# Shaping a minibinder for a NadR/Ttd14 AAA domain

A tryptophan, the only one in its chain, sits on a helix of our target, a NadR/Ttd14 AAA domain-containing protein from Planctomycetota. Its broad indole ring offers both a nonpolar surface and a hydrogen-bond donor. We follow a 94-residue helical minibinder as its side chains are varied against this protein.

Target sequence: MRIAISGAQSTGKTTLAHALTEVLDHSRVEPEPFRVLKDRLNLVSGAHTMTPQHELALIKHNQGRLTAFRAGETVLFDRCALDALAHAEVARAAGNSEFTESWLDRLRIETNLALSKIELLLVVRIDPEVPLAEDGVRSTDVEYRILVDQKIAELAEGHPTAQEITGSRSERIDHVCALVEAMRPST

Starting binder sequence: MLERIEKMFNLLNEIADNIDDKKIYVKLAKEVDKELKILGKELSSKAPLEYEQTKFLVKLLKQAAKKGDIDFIRLLINNLSMSLDEIEATVKAE

The two are predicted to dock like this:
């Protein structure tokens, strides 16, 4: 079973993914492809550091990882192609002309292909009670995070198994476990 | 054009085979870039998005090679192989 966890920065996706491996049998986390590329490229969060080529590489990496799992395995993807597309769409709306309509059309097509392989899409929203980021984070970074959160939710409406996950850590874990159980065939 | 694509696949395999020798894989990564620039004279009009993507990945490959980042080099070889497969399929369809 392939489960993707989408959401804006600092919504606890990675923590949720690892916590779920403690309760879902035969499960593992597929790490965020953005983390691998960001670390190597010294990229910062924000619309101005992204290119269409970067986003396509992340989507293609995710597509390859979606086909590499073993039978009987549950794989938890920390972000997916939907996250990359949401960032690209927000960047275009913010005036990044590198994201031409040609590039966005390509990213949309590749994202739809990747999403077709996901059995459960979990959407983690920004909790308005979570404090803003620490010193050195500008209000424009907070605004960007909010726009990404909204765009992910909008794009997820098109996915047949999209589920919004809210509440405390334990409530989110219980909710996901119930969803996974409901998807398992009866013995 | 197909011969040049095959040469690029061979160069990527040579990088993987020489992953323990930084001097070699840095040189090979530069050769991949050289071959891509030659291929780009035709490819930039026939498959512009695929060319742009491959160019981006080769730029990253050269940077990863200079840093000695073996894990990132392996990731980039895999992504480049997929990009070259798409280009090859496009060229053969003509």
């Amino acid at each position: 079973m392939r489960i993707a966890i989408s959401g804006a920065q600092s919504t606890g996706k990675t923590t949720l993914a690892h916590a779920l491996t403690e309760v879902l049998d035969h499960s593992r986390v597929e790490p965020e492809p953005f983390r691998v590329l960001k670390d190597r490229l010294n990229l910062v969060s924000g619309a101005h550091t992204m290119t269409p080529q970067h986003e396509l590489a992340l989507i293609k990496h995710n597509q390859g990882r979606l086909t590499a799992f073993r039978a009987g395995e549950t794989v938890l993807f920390d972000r997916c192609a939907l996250d990359a597309l949401a960032h690209a769409e927000v960047a275009r709306a913010a005036g990044n002309s590198e994201f031409t309509e040609s590039w966005l059309d390509r990213l949309r097509i590749e994202t739809n292909l990747a999403l077709s392989k996901i059995e459960l899409l979990l959407v983690v929203r920004i909790d308005p009670e979570v404090p803003l980021a620490e010193d050195g984070v500008r209000s424009t970074d907070v605004e960007y995070r909010i726009l990404v959160d909204q765009k992910i939710a909008e794009l997820a409406e098109g996915h047949p198994t999209a589920q919004e996950i809210t509440g405390s850590r334990s409530e989110r874990i219980d909710h996901v476990c119930a969803l996974v159980e409901a998807m398992r065939p009866s013995t | 054009m197909l011969e040049r694509i095959e040469k690029m696949f061979n160069l990527l395999n040579e990088i993987a085979d020489n992953i323990d020798d930084k001097k070699i894989y840095v040189k090979l990564a530069k050769e991949v870039d050289k071959e891509l620039k030659i291929l780009g004279k035709e490819l930039s009009s026939k498959a512009p998005l695929e060319y742009e993507q491959t160019k981006f990945l080769v730029k990253l490959l050269k940077q990863a090679a200079k840093k000695g980042d073996i894990d990132f080099i392996r990731l980039l070889i895999n992504n480049l192989s997929m990009s070259l497969d798409e280009i090859e399929a496009t060229v053969k369809a003509e």

All structures and outcomes here are computed, so they describe how good an interface is predicted to be, without support from experiment. Each step makes one or more replacements in the current lead, the best design so far, and is judged against it. The first lead is the starting binder, which has no reliable placement on the target.

## Step 1: E50R

Binder E50, on helix 3, becomes arginine, reversing its charge. No target partner can be assigned to the original glutamate.

The variant underperforms in silico. It has no trustworthy pose either, so contacts cannot explain the decline, and E50 stays.

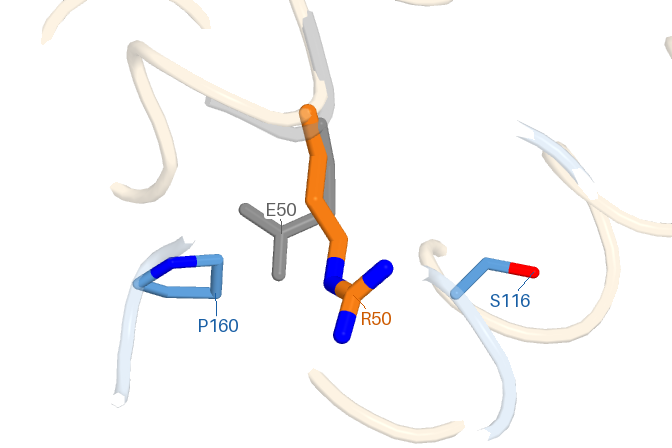
E50R near target S116 and P160, with the old binder laid onto the new pose, the old side chain in gray, the new one in orange and target residues in blue. These views use one predicted model apiece and draw its polar contacts as dashes; a bond that most other predictions lack is treated as absent in the text.

## Step 2: F56L and D69R

On binder helix 3, F56 trades its aromatic ring for leucine, while the acidic loop residue D69 becomes arginine. Neither has established contacts.

The pair gives a poorer predicted binder and is dropped. The placement remains uncertain, and we cannot tell which replacement is responsible.

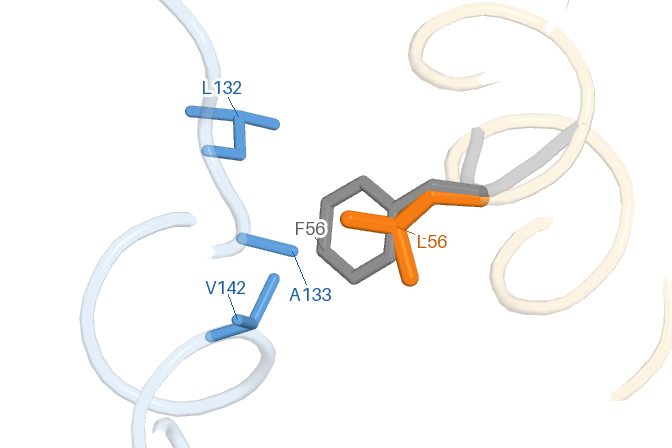
F56L near target L132, A133 and V142, with the old binder laid onto the new pose.

## Step 3: F56I and L57F

These replacements move an aromatic ring one position along binder helix 3, leaving isoleucine at 56. What the original residues touch is unknown.

The modelled interaction gets weaker, and no dependable arrangement emerges to show why. The starting binder remains the current lead.

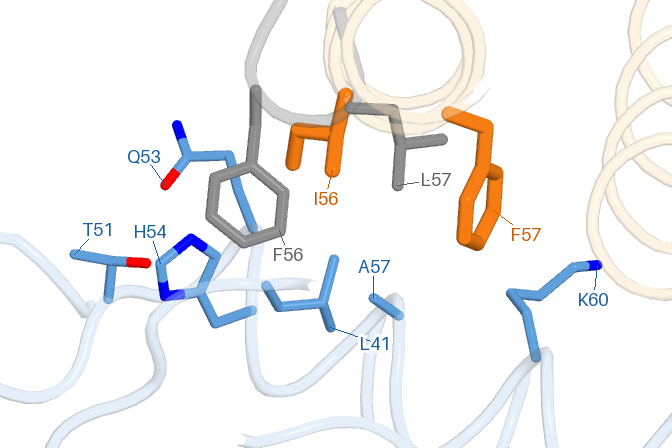
F56I and L57F with target L41, T51, Q53, H54, A57 and K60.

## Step 4: L60W

Binder L60, another helix 3 residue without an assigned partner, becomes the much bulkier tryptophan.

This replacement is expected to reduce affinity, so leucine stays. The added nonpolar surface does not settle the binder into a credible pose, and the cause of the loss remains open.

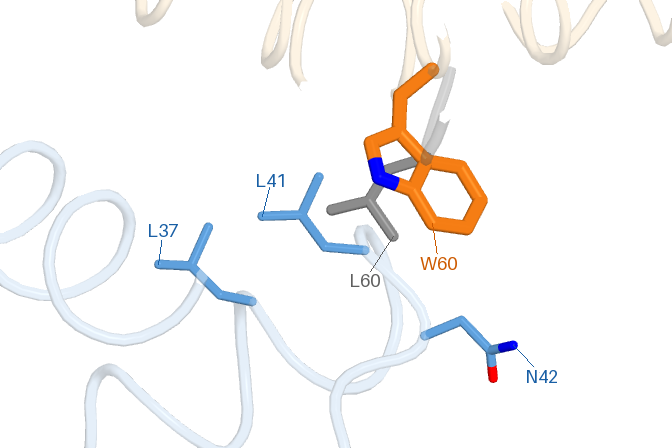
L60W with target L37, L41 and N42.

## Step 5: D69E and L75F

The binder's loop residue D69 grows by one methylene, and L75 on helix 4 becomes phenylalanine. Neither old side chain has known contacts.

The variant outperforms the starting binder in silico and becomes the current lead, carrying both replacements forward. The complex now has a well-defined pose. Binder E69 lies against target R40 and forms a salt bridge with it, while binder F75 rests on target L37 and H61. A longer acid may reach the arginine more easily, and a ring may cover more surface, but their contributions cannot be separated here.

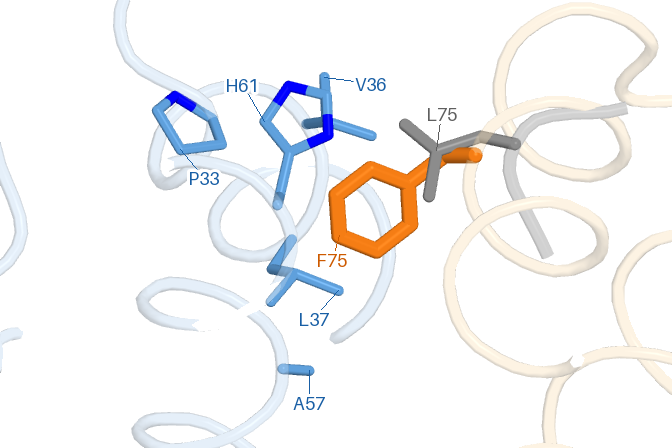
L75F with target P33, V36, L37, A57 and H61.

## Step 6: L60F

In the current lead, binder L60 sits against L41 in a target loop. Phenylalanine takes its place.

The result is a much poorer predicted binder, which can no longer be placed reliably. Both side chains are hydrophobic, so the likely difficulty is the size or shape of the rigid ring. L60 is retained.

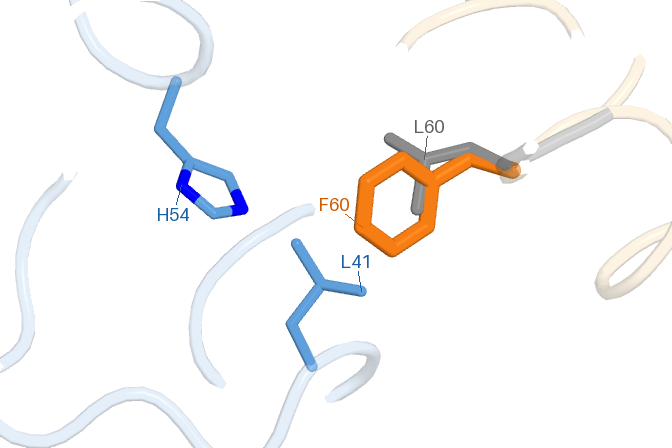
L60F near target L41 and H54, with the variant laid onto the earlier design's pose.

## Step 7: M82D

Binder M82, on helix 4, lies along target K60. It is replaced by aspartate, which is short and negatively charged.

The modelled interaction gets far weaker, and the pose becomes uncertain. An acid beside a lysine sounds attractive, but much of lysine is hydrocarbon. Methionine probably covers that stem in a way aspartate cannot, and it stays.

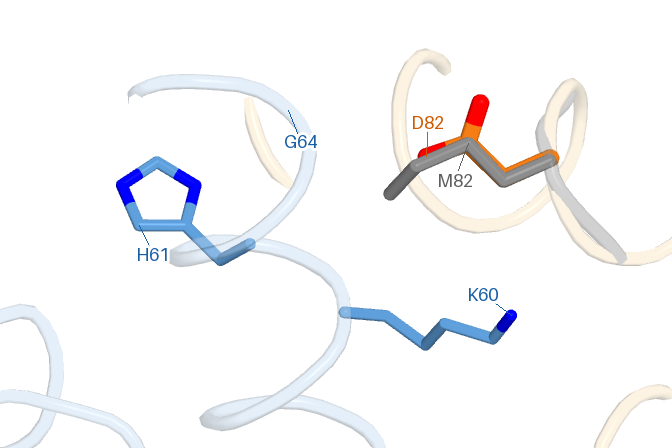
M82D near target K60, H61 and G64, with the variant laid onto the earlier design's pose.

## Step 8: E50D

Binder E50 forms a salt bridge from helix 3 to target R106. Aspartate keeps the charge on a side chain one carbon shorter.

This replacement is expected to enhance affinity greatly, and it joins the current lead. D50 pairs with the same arginine, so the contacts alone do not explain the gain. The shorter acid may fit the gap better or give up less freedom on binding.

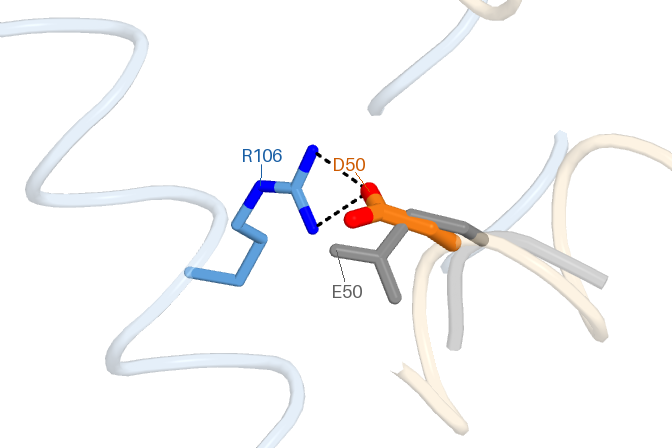
E50D with target R106.

## Step 9: F75K

Binder F75 now touches target L37, A57 and H61. Lysine puts a flexible, positively charged chain in place of the ring.

The variant underperforms by a wide margin in silico. The binder adopts a different pose, with K75 against target D127 and E129 and salt-bridged to the latter. The largely nonpolar original patch probably accommodates a charge poorly, and a new salt bridge elsewhere need not make up for it. F75 stays.

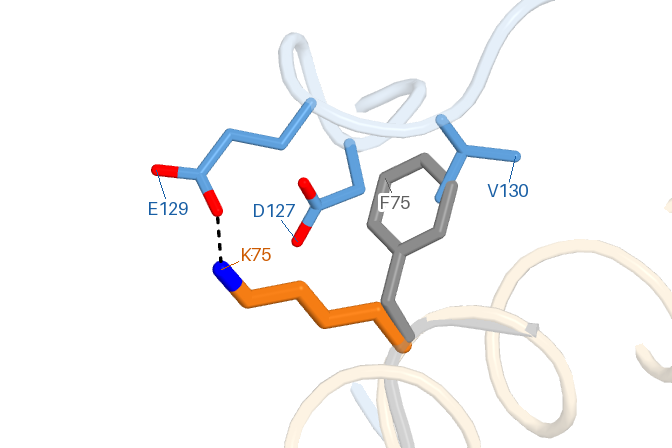
F75K near target D127, E129 and V130, with the old binder laid onto the new pose.

## Step 10: E86R

On helix 4, binder E86 forms salt bridges with target K60 and R106, while lying near the similarly charged target E110. Arginine reverses its charge.

Predicted binding is far poorer, and no convincing pose remains. The two basic neighbours probably repel arginine more than E110 attracts it. The current lead is unchanged.

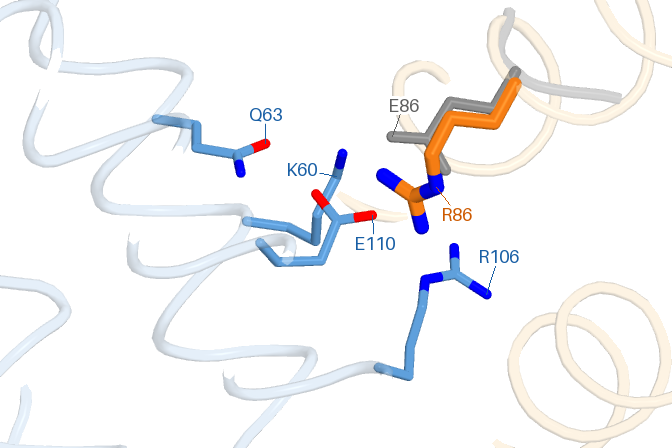
E86R near target K60, Q63, R106 and E110, with the variant laid onto the earlier design's pose.

## Step 11: L49E

Binder L49, on helix 3, rests against target S102 and the lone tryptophan, W103. It becomes glutamate.

A large reduction in affinity is expected, and the binder loses its defined placement. Holding a carboxylate against the indole surface would likely cost it hydration while sacrificing leucine's hydrophobic contact. L49 is kept.

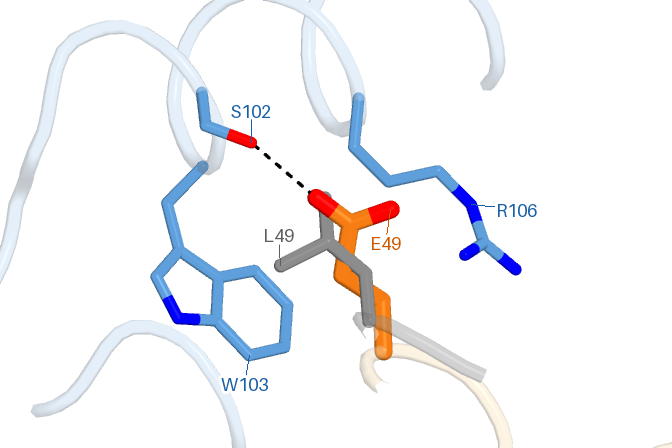
L49E with target S102, W103 and R106.

## Step 12: E86D

Binder E86, the acid paired with target K60 and R106 near E110, is shortened to aspartate.

The modelled interaction gets stronger, and this variant becomes the current lead. D86 keeps both salt bridges and remains near target E110, while binder F75 loses its contact with target A57. These contacts offer no clear reason for the gain, though a shorter acid might sit more comfortably among the charges.

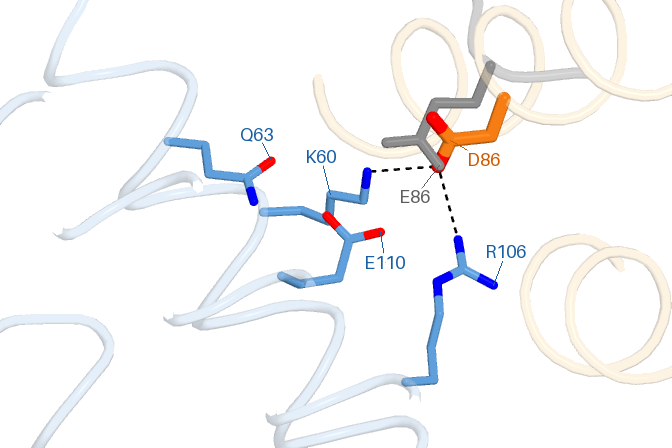
E86D with target K60, Q63, R106 and E110.

## Step 13: Q53Y

Both chains have glutamine at position 53. The binder's, on helix 3, hydrogen-bonds to the backbone of target Q53 and touches that residue and target L56. We now consider tyrosine in its place.

The variant is a poorer predicted binder and is set aside. Y53 spreads across target Q53, L56, A57 and K60, but the hydrogen bond is gone. Binder N79 also loses its packing and backbone hydrogen bond with target A57. The wider contact apparently fails to repay these losses.

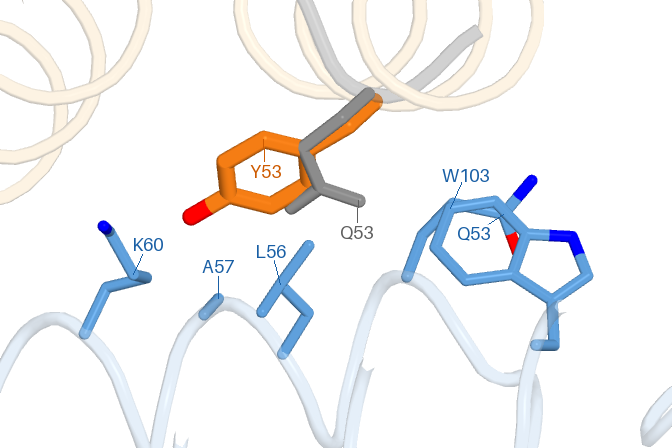
Binder Q53Y with target Q53, L56, A57, K60 and W103.

## Step 14: Q53L

The same binder glutamine, bonded to the backbone of target Q53 and touching L56, becomes leucine, which is similar in size but nonpolar.

This variant falls far behind the current lead in silico. L53 contacts target Q53, L56 and A57 without a hydrogen bond, and binder N79 again disengages from target A57. The missing polar interactions probably matter, and leucine has less surface than tyrosine with which to compensate.

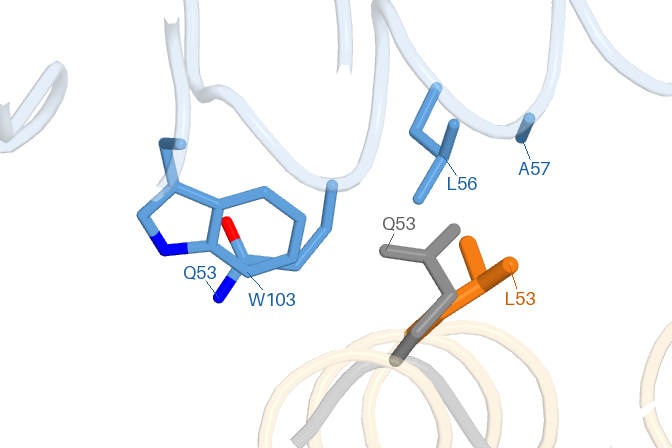
Binder Q53L with target Q53, L56, A57 and W103.

## Step 15: E69Q and D86E

Binder E69, salt-bridged to target R40, becomes neutral glutamine. Binder D86, paired with target K60 and R106, returns to glutamate.

Together they weaken the modelled interaction, and neither is kept. Q69 only grazes R40, while E86 retains the salt bridges and the nearness to target E110. Step 12 already favors aspartate at 86, so any further cost from neutralizing position 69 is plausible but not isolated.

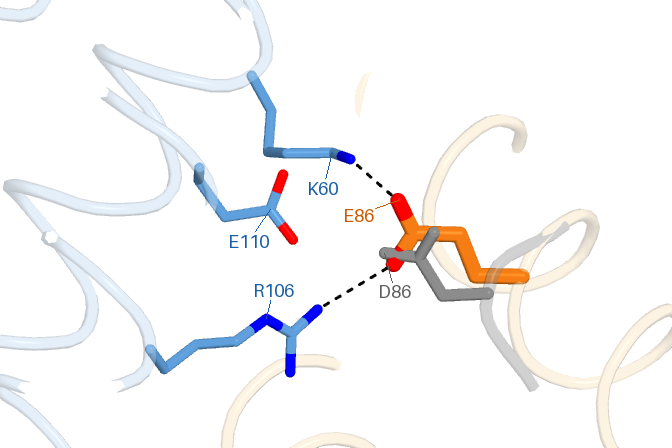
D86E with target K60, R106 and E110.

## Step 16: L49V and L60V

Two leucines on binder helix 3 shrink to valine: L49, which meets target S102 and W103, and L60, which meets target L41.

The combination is expected to reduce affinity, so both leucines stay. V49 touches target W103 and R106, and V60 switches to target V44. Binder Q53 gains contact with target W103, as does binder F56 with target L41. Valine's shorter reach and lower helix propensity may outweigh these additions, though neither replacement can be blamed alone.

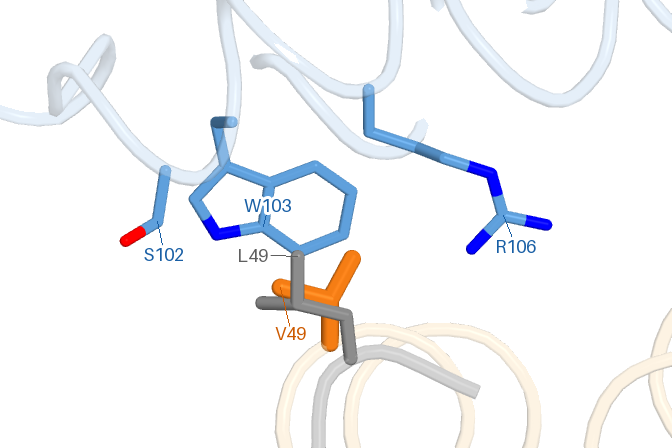
L49V with target S102, W103 and R106.

## Step 17: Q53I

Isoleucine, nonpolar and branched close to the backbone, replaces binder Q53, the hydrogen-bond partner of target Q53 and neighbour of target L56.

The modelled interaction becomes much weaker, with no reliable pose to inspect. Like tyrosine and leucine, isoleucine lacks glutamine's amide, which supports the inference that this group helps seat the helix. Glutamine remains.

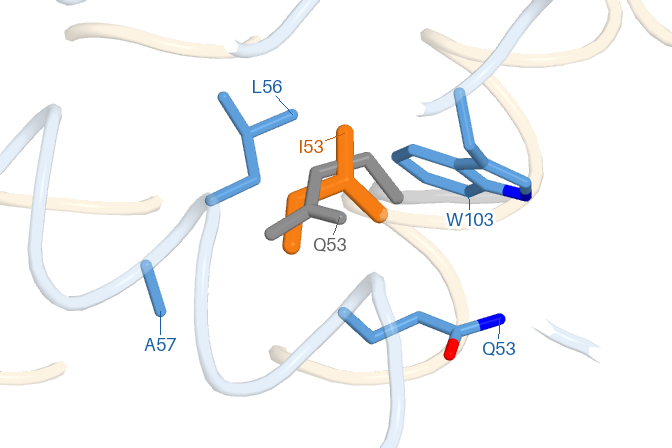
Binder Q53I with target Q53, L56, A57 and W103.

## Step 18: E69L

Binder E69 both lies against target R40 and pairs with its charge. The replacement puts leucine at this loop position.

The variant strongly underperforms in silico, and its placement is uncertain. Leucine could in principle touch the arginine's stem but cannot form a salt bridge, which suggests that the charge is important. E69 stays.

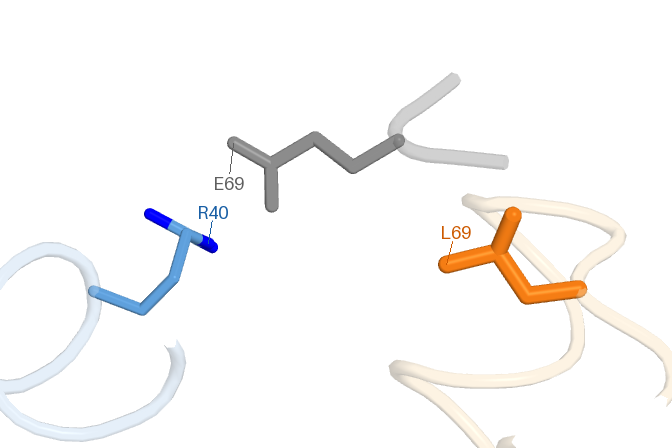
E69L near target R40, with the variant laid onto the earlier design's pose.

## What this target wants from a binder

The best design overall comes from step 12. It carries E50D, D69E, L75F and E86D, has a confidently modelled interface, and is a far better predicted binder than the start.

Final binder sequence: MLERIEKMFNLLNEIADNIDDKKIYVKLAKEVDKELKILGKELSSKAPLDYEQTKFLVKLLKQAAKKGEIDFIRFLINNLSMSLDDIEATVKAE

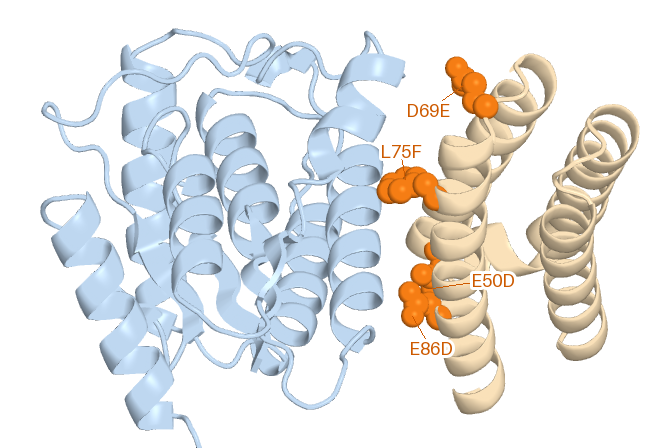
The whole final complex, with the target in pale blue, the binder in pale orange and side chains that differ from the start as orange spheres.

The predictions favor acids of suitable length opposite the target's basic residues: aspartate at binder position 50 for target R106, aspartate at 86 for target K60 and R106, and glutamate at 69 for target R40.

They also favor well-fitted nonpolar side chains, with binder L49 against target W103, L60 against target L41, F75 against target L37 and H61, and M82 along target K60. Among these, binder Q53 supplies a hydrogen bond to the target backbone that none of its tested replacements preserves.

Other binder residues complete the modelled interface, although none is varied on its own. E52 hydrogen-bonds to target W103, and N79 to the backbone of target A57. F56 meets target Q53 and H54, and F72 meets target L37 and R40.

The predictions argue against reversing or removing the interface acids' charges, placing charges at binder positions 49, 75 or 82, enlarging 60 to an aromatic residue, or exchanging the amide at 53 for hydrophobic bulk. They favor keeping each contact's chemistry matched to its target partner and then adjusting side-chain length and shape.